# Tuning a minibinder against a bacterial pre-16S rRNA nuclease

The target is a putative bacterial pre-16S rRNA nuclease. Its modelled binding site combines a hydrophobic stretch of loop and strand with a neighbouring helix rich in glutamates.

Target sequence: MPSPNKNMAQIKQKNQQEENTPGTFLGVDFGKSKIGLAIADEETKIAFSFDTLKNDGEFWKNIKEICKCEGVRMIIVGTPSYDINRDGAEAAGKFAEKMEKETGIGVELEDEMFTTKMAQAGLRERGSKNVSAIDDSAAARIILQSWLDRLG

Starting binder, 65 residues: PPPTLEEFIALNLPPSLVGTPEGEALLAAMILAYTRNQARRLRWQRRKRERREAKRKGIKPPPKQ

Folding the sequences together gives this model.
Amino acid sequence: MPSPNKNMAQIKQKNQQEENTPGTFLGVDFGKSKIGLAIADEETKIAFSFDTLKNDGEFWKNIKEICKCEGVRMIIVGTPSYDINRDGAEAAGKFAEKMEKETGIGVELEDEMFTTKMAQAGLRERGSKNVSAIDDSAAARIILQSWLDRLG
Amino acid sequence: PPPTLEEFIALNLPPSLVGTPEGEALLAAMILAYTRNQARRLRWQRRKRERREAKRKGIKPPPKQ
């Protein structure tokens, strides 16, 4: 069977000029009605809230434009733990598969167990009693930062 | 609303590092990261506004770049 790596090498050659452009990572907090986005430079590994988009027919056009314009190299989608919320984890997995198909960019799932403690502690430190007041882009930032911190 | 640069630094720079060489290096990286990502946000928000404005006037939005 032919090696798929040969086709990847040809694609990389065609995009050589983009190798000198700073790469980014995109964090995604998937939801039924809204999708939170965060972005980080590969070099600094510091995540920032970016935007919250509606989960509608225009989402895929918008996400493709963002990924192209900002040089996104990897997308990180938050997922609930499979053992805690199987249906949620399967939905996140299907969303991640579609994201990779639509963008052509590799997608990784980040288990929300790694982030839940920090998100709740951050809310209590700010004195917020309304957890639903966290906008979805703030959740995406936490997801992306958790993944970045584990890269070492 | 997103934090200002000053708020971002205050929340993320450990107080024990303030005034140290390690803290100054971290501060420089934080300012660079903040500035780059704020520019990305503003570019995207401007692009969305341009798309909305062109749609209201019946004009296709300009191509990127």

Every structure and outcome here is computed, with binding judged from modelled complexes rather than measured.

## 1. F8D + Q45V + K64V

What happens when an acid replaces a first-helix ring and two polar residues become valine?

Result: Predicted binding is essentially unchanged. Position 8 trades packing on target I46 and F48 for a salt bridge with target R141, which may compensate. V45 loses the hydrogen bond to target D51.

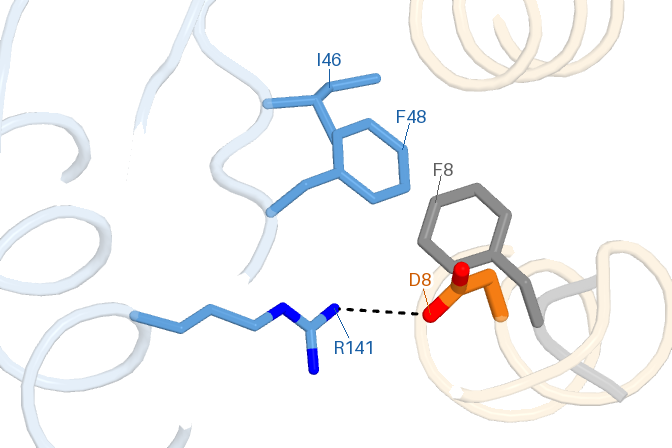
F8D beside target I46, F48 and R141, with the old side chain gray, the new orange and target residues blue. These views use one predicted model apiece and draw its polar contacts as dashes; the text counts only contacts that most of the models share.

## 2. F8V + N37T + K48R

How do three changes within the same chemical classes fare?

Result: They are predicted to be harmless. V8 and T37 still touch target F48, and R48 keeps the salt bridge to target D51.

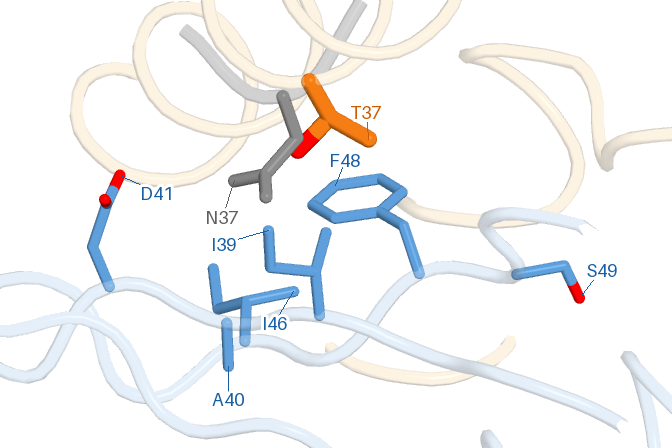
N37T near target I39, I46 and F48.

## 3. P21E + A39P + R41F

What follows from relocating a proline and adding a ring in the second helix?

Result: The mutant ranks about level. Positions 21 and 39 make no lasting target contact. F41 gives up a hydrogen bond to target F50's backbone but lies against target F48 and F50, perhaps an even exchange.

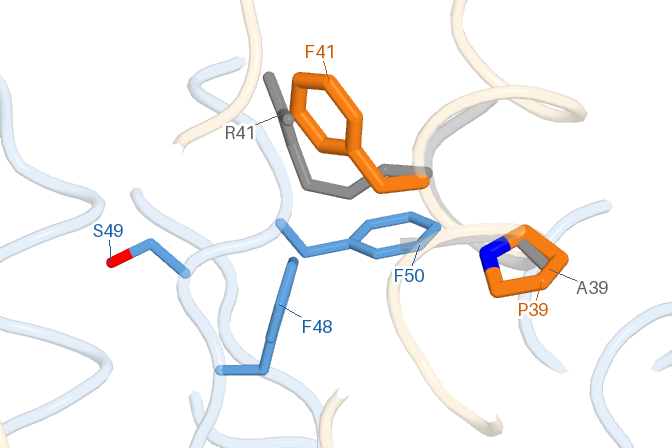
R41F and A39P with target F48, S49 and F50.

## 4. R40A + R41P + R43K

How does the binder respond to replacing three clustered arginines?

Result: Predicted binding is sharply reduced, and no reliable complex emerges. Alanine cannot reproduce R40's salt bridges to target D41 and E70, and proline may distort the helix, but their effects cannot be separated.

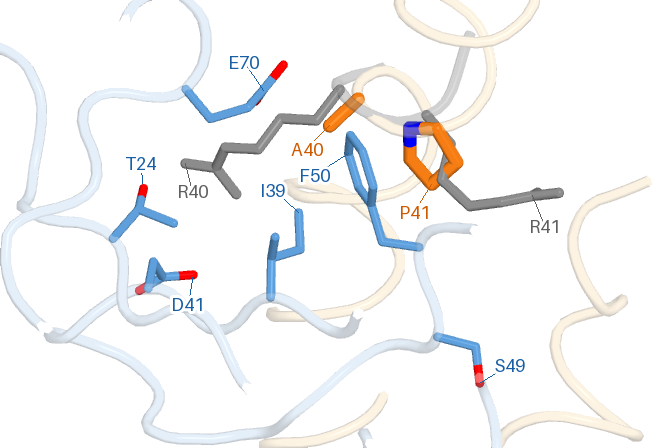
R40A and R41P with target D41, F50 and E70.

## 5. A29Y + N37V + W44H

What do tyrosine, valine and histidine do along the second helix?

Result: This mutant underperforms in silico. H44 keeps tryptophan's hydrogen bond to target D51 but no longer reaches target N62 and E65, suggesting the larger ring usefully spans strand and helix. Y29 only grazes the target, while V37 adds contact with target I39.

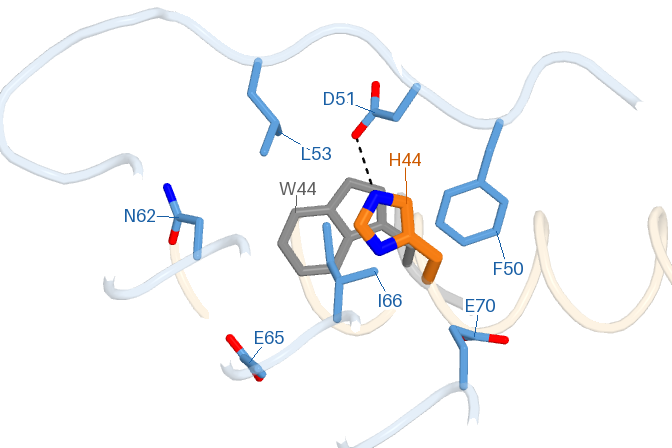
W44H among target F50, D51, N62, E65 and I66.

## 6. A33H + N37M + R43K

What comes of enlarging positions 33 and 37 while shortening 43?

Result: The combination is predicted to be very harmful. The binder shifts, and position 43 loses its salt bridge to target E70. A33 sits against target T44, I46 and F48, where histidine may not fit; H33 instead moves toward target D41.

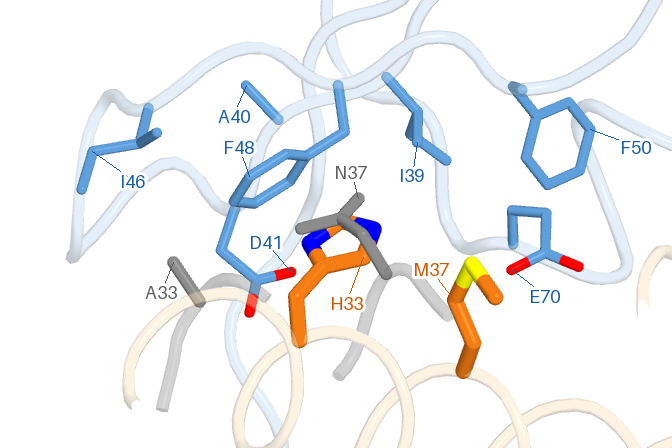
A33H and N37M near target D41, F48 and F50.

## 7. R36D + N37L + R40A

What if this stretch becomes less positive and more hydrophobic?

Result: The mutant ranks far lower and cannot be placed confidently. The replaced arginines paired with target E43, D41 and E70, so lost charge pairing is a plausible cause, possibly compounded by repulsion of binder D36.

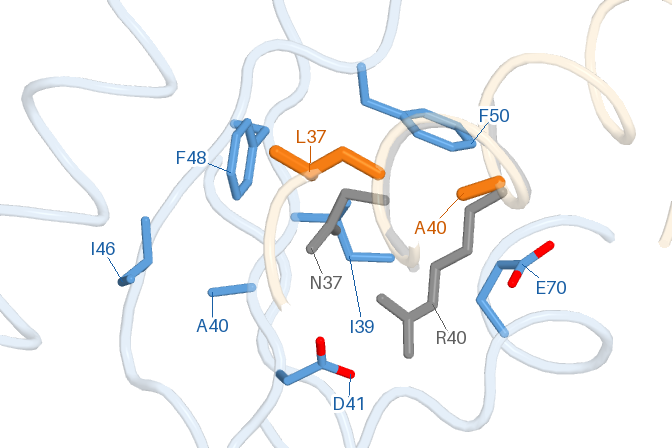
N37L and R40A overlaid on the earlier pose, near target D41, F48 and E70.

## 8. Y34F + Q45M + K48Q

Do a hydroxyl, an amide and a charge matter here?

Result: Predicted binding stays about the same. F34 meets target F48 just as tyrosine does. Positions 45 and 48 both release target D51, so those polar links appear dispensable.

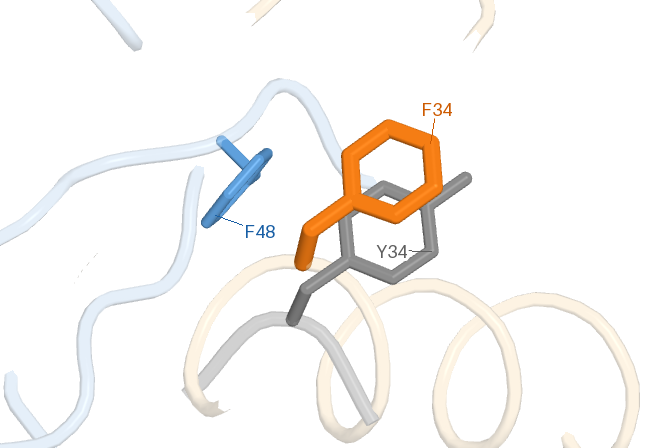
Y34F beside target F48.

## 9. R41A + R47N + R51M

How does neutralising these three arginines play out?

Result: It is predicted to be harmless. A41 leaves target F50 and two salt bridges to target E65 disappear. M51 rests against target K61, N62 and E65, possibly offsetting those losses.

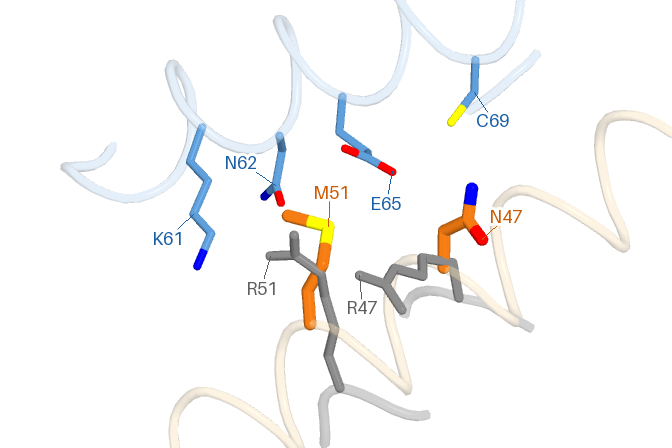
R51M and R47N along target K61, N62, E65 and C69.

## 10. R40N + Q45D + R47S

What is the effect of three shorter polar side chains?

Result: Predicted binding is greatly reduced, with no dependable placement. Positions 45 and 47 tolerate other replacements, which points to losing R40's reach to target D41 and E70. Binder D45 might also repel target D51.

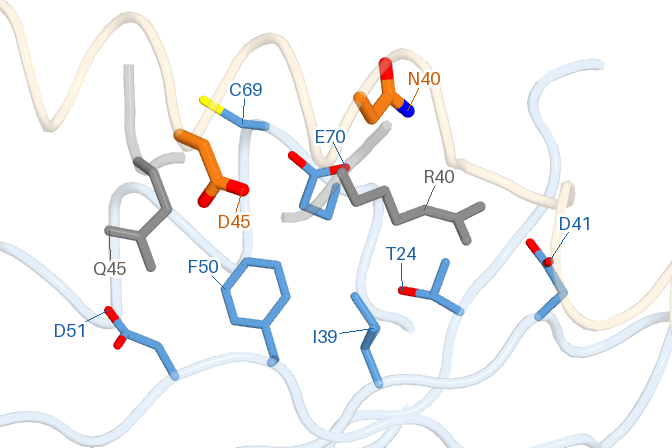
R40N and Q45D overlaid on the earlier pose, near target D41, D51 and E70.

## 11. N37Y

What does tyrosine alone do at position 37?

Result: Predicted binding is improved, and this mutant replaces the start as the best design so far. Y37 keeps contact with target F48 and adds a hydrogen bond to target S49's backbone. That bond and the broader ring may outweigh losses elsewhere, including binder R40's salt bridge to target D41.

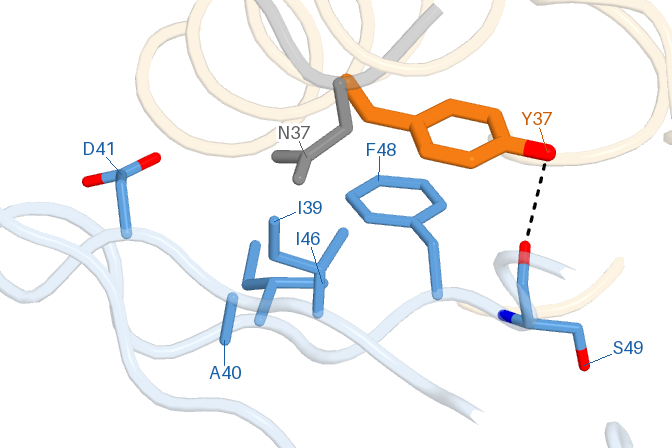
N37Y near target F48 and S49.

## 12. A29R + R51M + K64P

With Y37 in place, what follows from redistributing positive charge and adding a tail proline?

Result: The mutant ranks higher, and all three changes carry forward. Where alanine only brushed target T44 and I46, R29 contacts both and hydrogen-bonds to the former's backbone. M51 surrenders salt bridges to target E58 and E65 but removes a like charge beside target K61. P64 settles against target C69. Any of these could contribute.

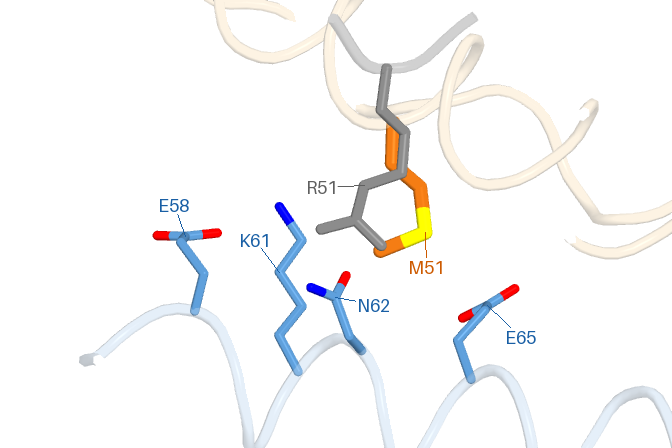
R51M beside target E58, K61, N62 and E65.

## 13. M30I + Y37N + Q38L

What happens when asparagine returns alongside two branched hydrophobic residues?

Result: This mutant outperforms its parent in silico and becomes the best design so far. I30 firms up a marginal contact with target I46, and L38 reaches target F48, which glutamine did not. N37 hydrogen-bonds to the target backbone at I46 instead of S49. Since tyrosine alone was favourable, the preference at 37 may depend on its neighbours, or their gains may outweigh its loss.

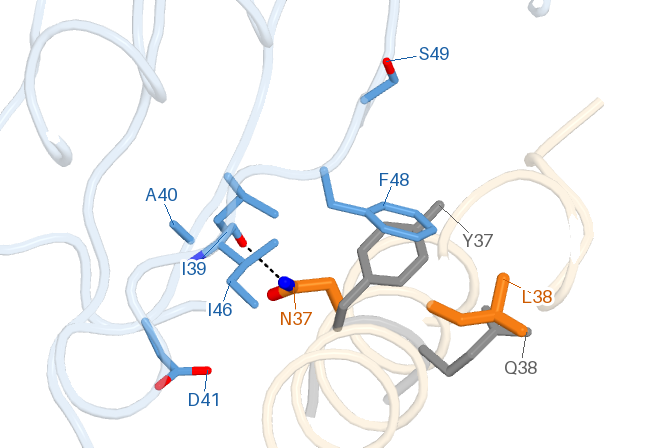
Y37N and Q38L near target I39, I46, F48 and S49.

## 14. N37H + R41M + M51R

How does histidine at 37 fare with arginine and methionine swapping places?

Result: The mutant ranks much lower. H37 and M41 lack their predecessors' hydrogen bonds to the target backbone at I46 and S49, and binder L38 leaves target F48. R51 regains salt bridges to target E58 and E65, apparently without compensating.

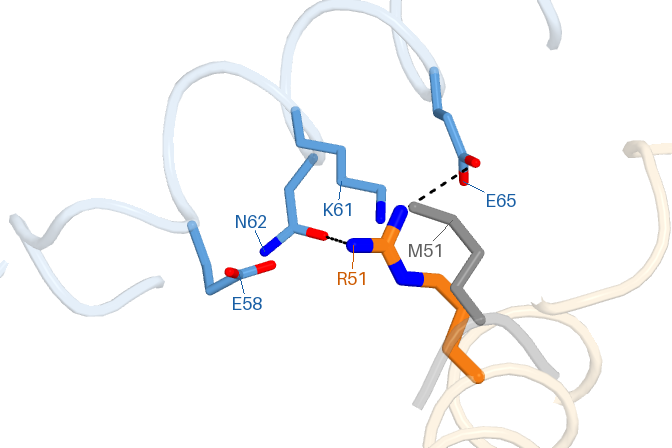
M51R beside target E58, K61, N62 and E65.

## 15. I30W + N37Y + L38F

What do three aromatic residues do at these positions?

Result: Together they are predicted to be strongly harmful. W30 still touches target I46 and Y37 recovers its bond to target S49, but binder positions 3, 38 and 41 all lose target F48. Combined crowding is plausible, given that Y37 alone ranks well.

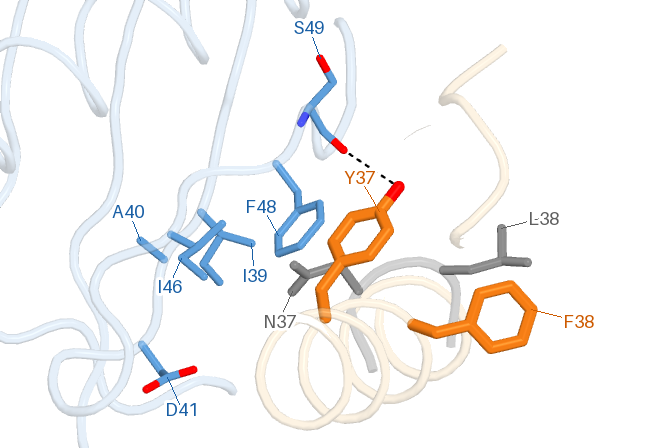
N37Y and L38F near target I46, F48 and S49.

## 16. R41Q + R43W + P64K

What if two helix arginines go and the tail lysine returns?

Result: Predicted binding is markedly reduced, and the binder changes position. Q41 disengages, W43 exchanges the salt bridge to target E70 for contact with target C69, and K64 approaches the like-charged target K68. Position 43 is a reasonable suspect, since earlier designs tolerate K64 and replacements of R41.

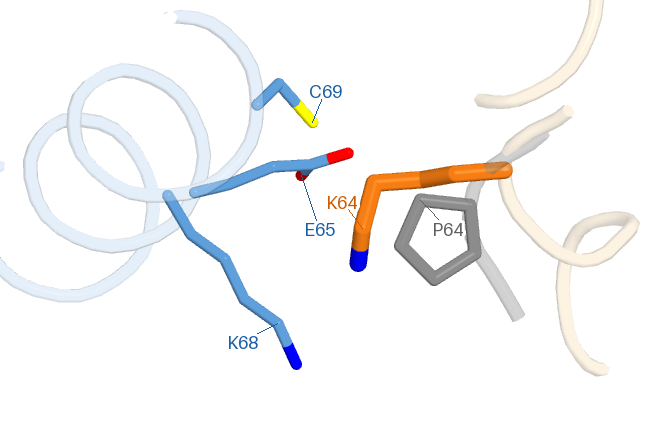
P64K near target E65, K68 and C69.

## 17. E7D + N12Y + Q45N

How does a first-helix tyrosine fare alongside two shortened side chains?

Result: Predicted binding is about unchanged, so the changes are not kept. Unlike the loosely touching asparagine, Y12 hydrogen-bonds to target R141, Q145 and the A47 backbone. D7 meets target I134, while N45 releases target D51. The contacts do not explain why no gain follows.

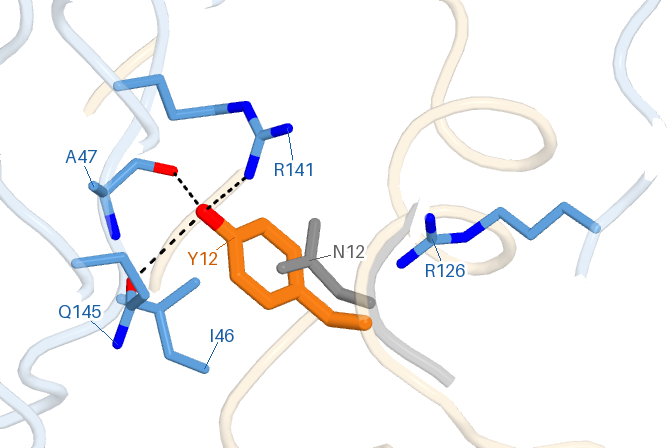
N12Y among target I46, A47, R141 and Q145.

## What this target wants from a binder

The best design overall is mutant 13, which ranks far above the start in silico and differs from it by A29R + M30I + Q38L + R51M + K64P.

Final sequence: PPPTLEEFIALNLPPSLVGTPEGEALLARIILAYTRNLARRLRWQRRKREMREAKRKGIKPPPPQ

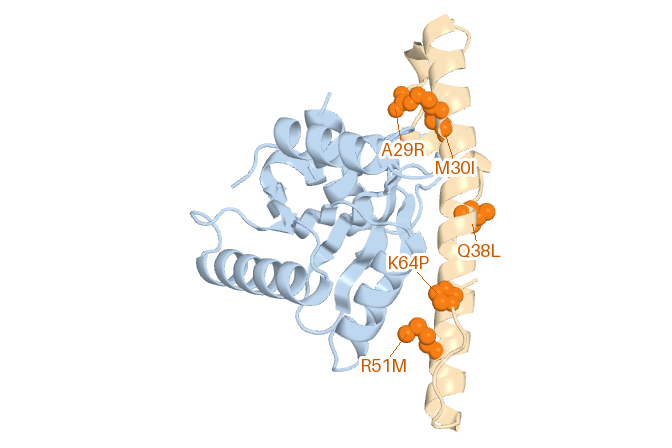
The final complex, with the target pale blue, the binder pale orange and side chains differing from the start as orange spheres.

The predictions favour a helix that covers target I46 and F48 with closely fitting side chains: branched hydrophobic residues at binder positions 30 and 38, alanine at 33 and a ring at 34. At 37 they favour a hydrogen bond to the target backbone, supplied in the best design by asparagine.

Beside this patch, they favour binder arginines at 36, 40 and 43 facing target D41, E43 and E70, and tryptophan at 44 spanning the target's strand and helix. Binder R29, M51 and P64 are favoured as a group, while positions 8, 45 and 48 appear permissive.

The predictions argue against replacing binder R40 or R43: every mutant doing so ranks far lower, though always with other changes present. They also disfavour combinations that enlarge position 33, shrink 44, remove the bonds to the target backbone from both 37 and 41, or put rings at 30, 37 and 38 together.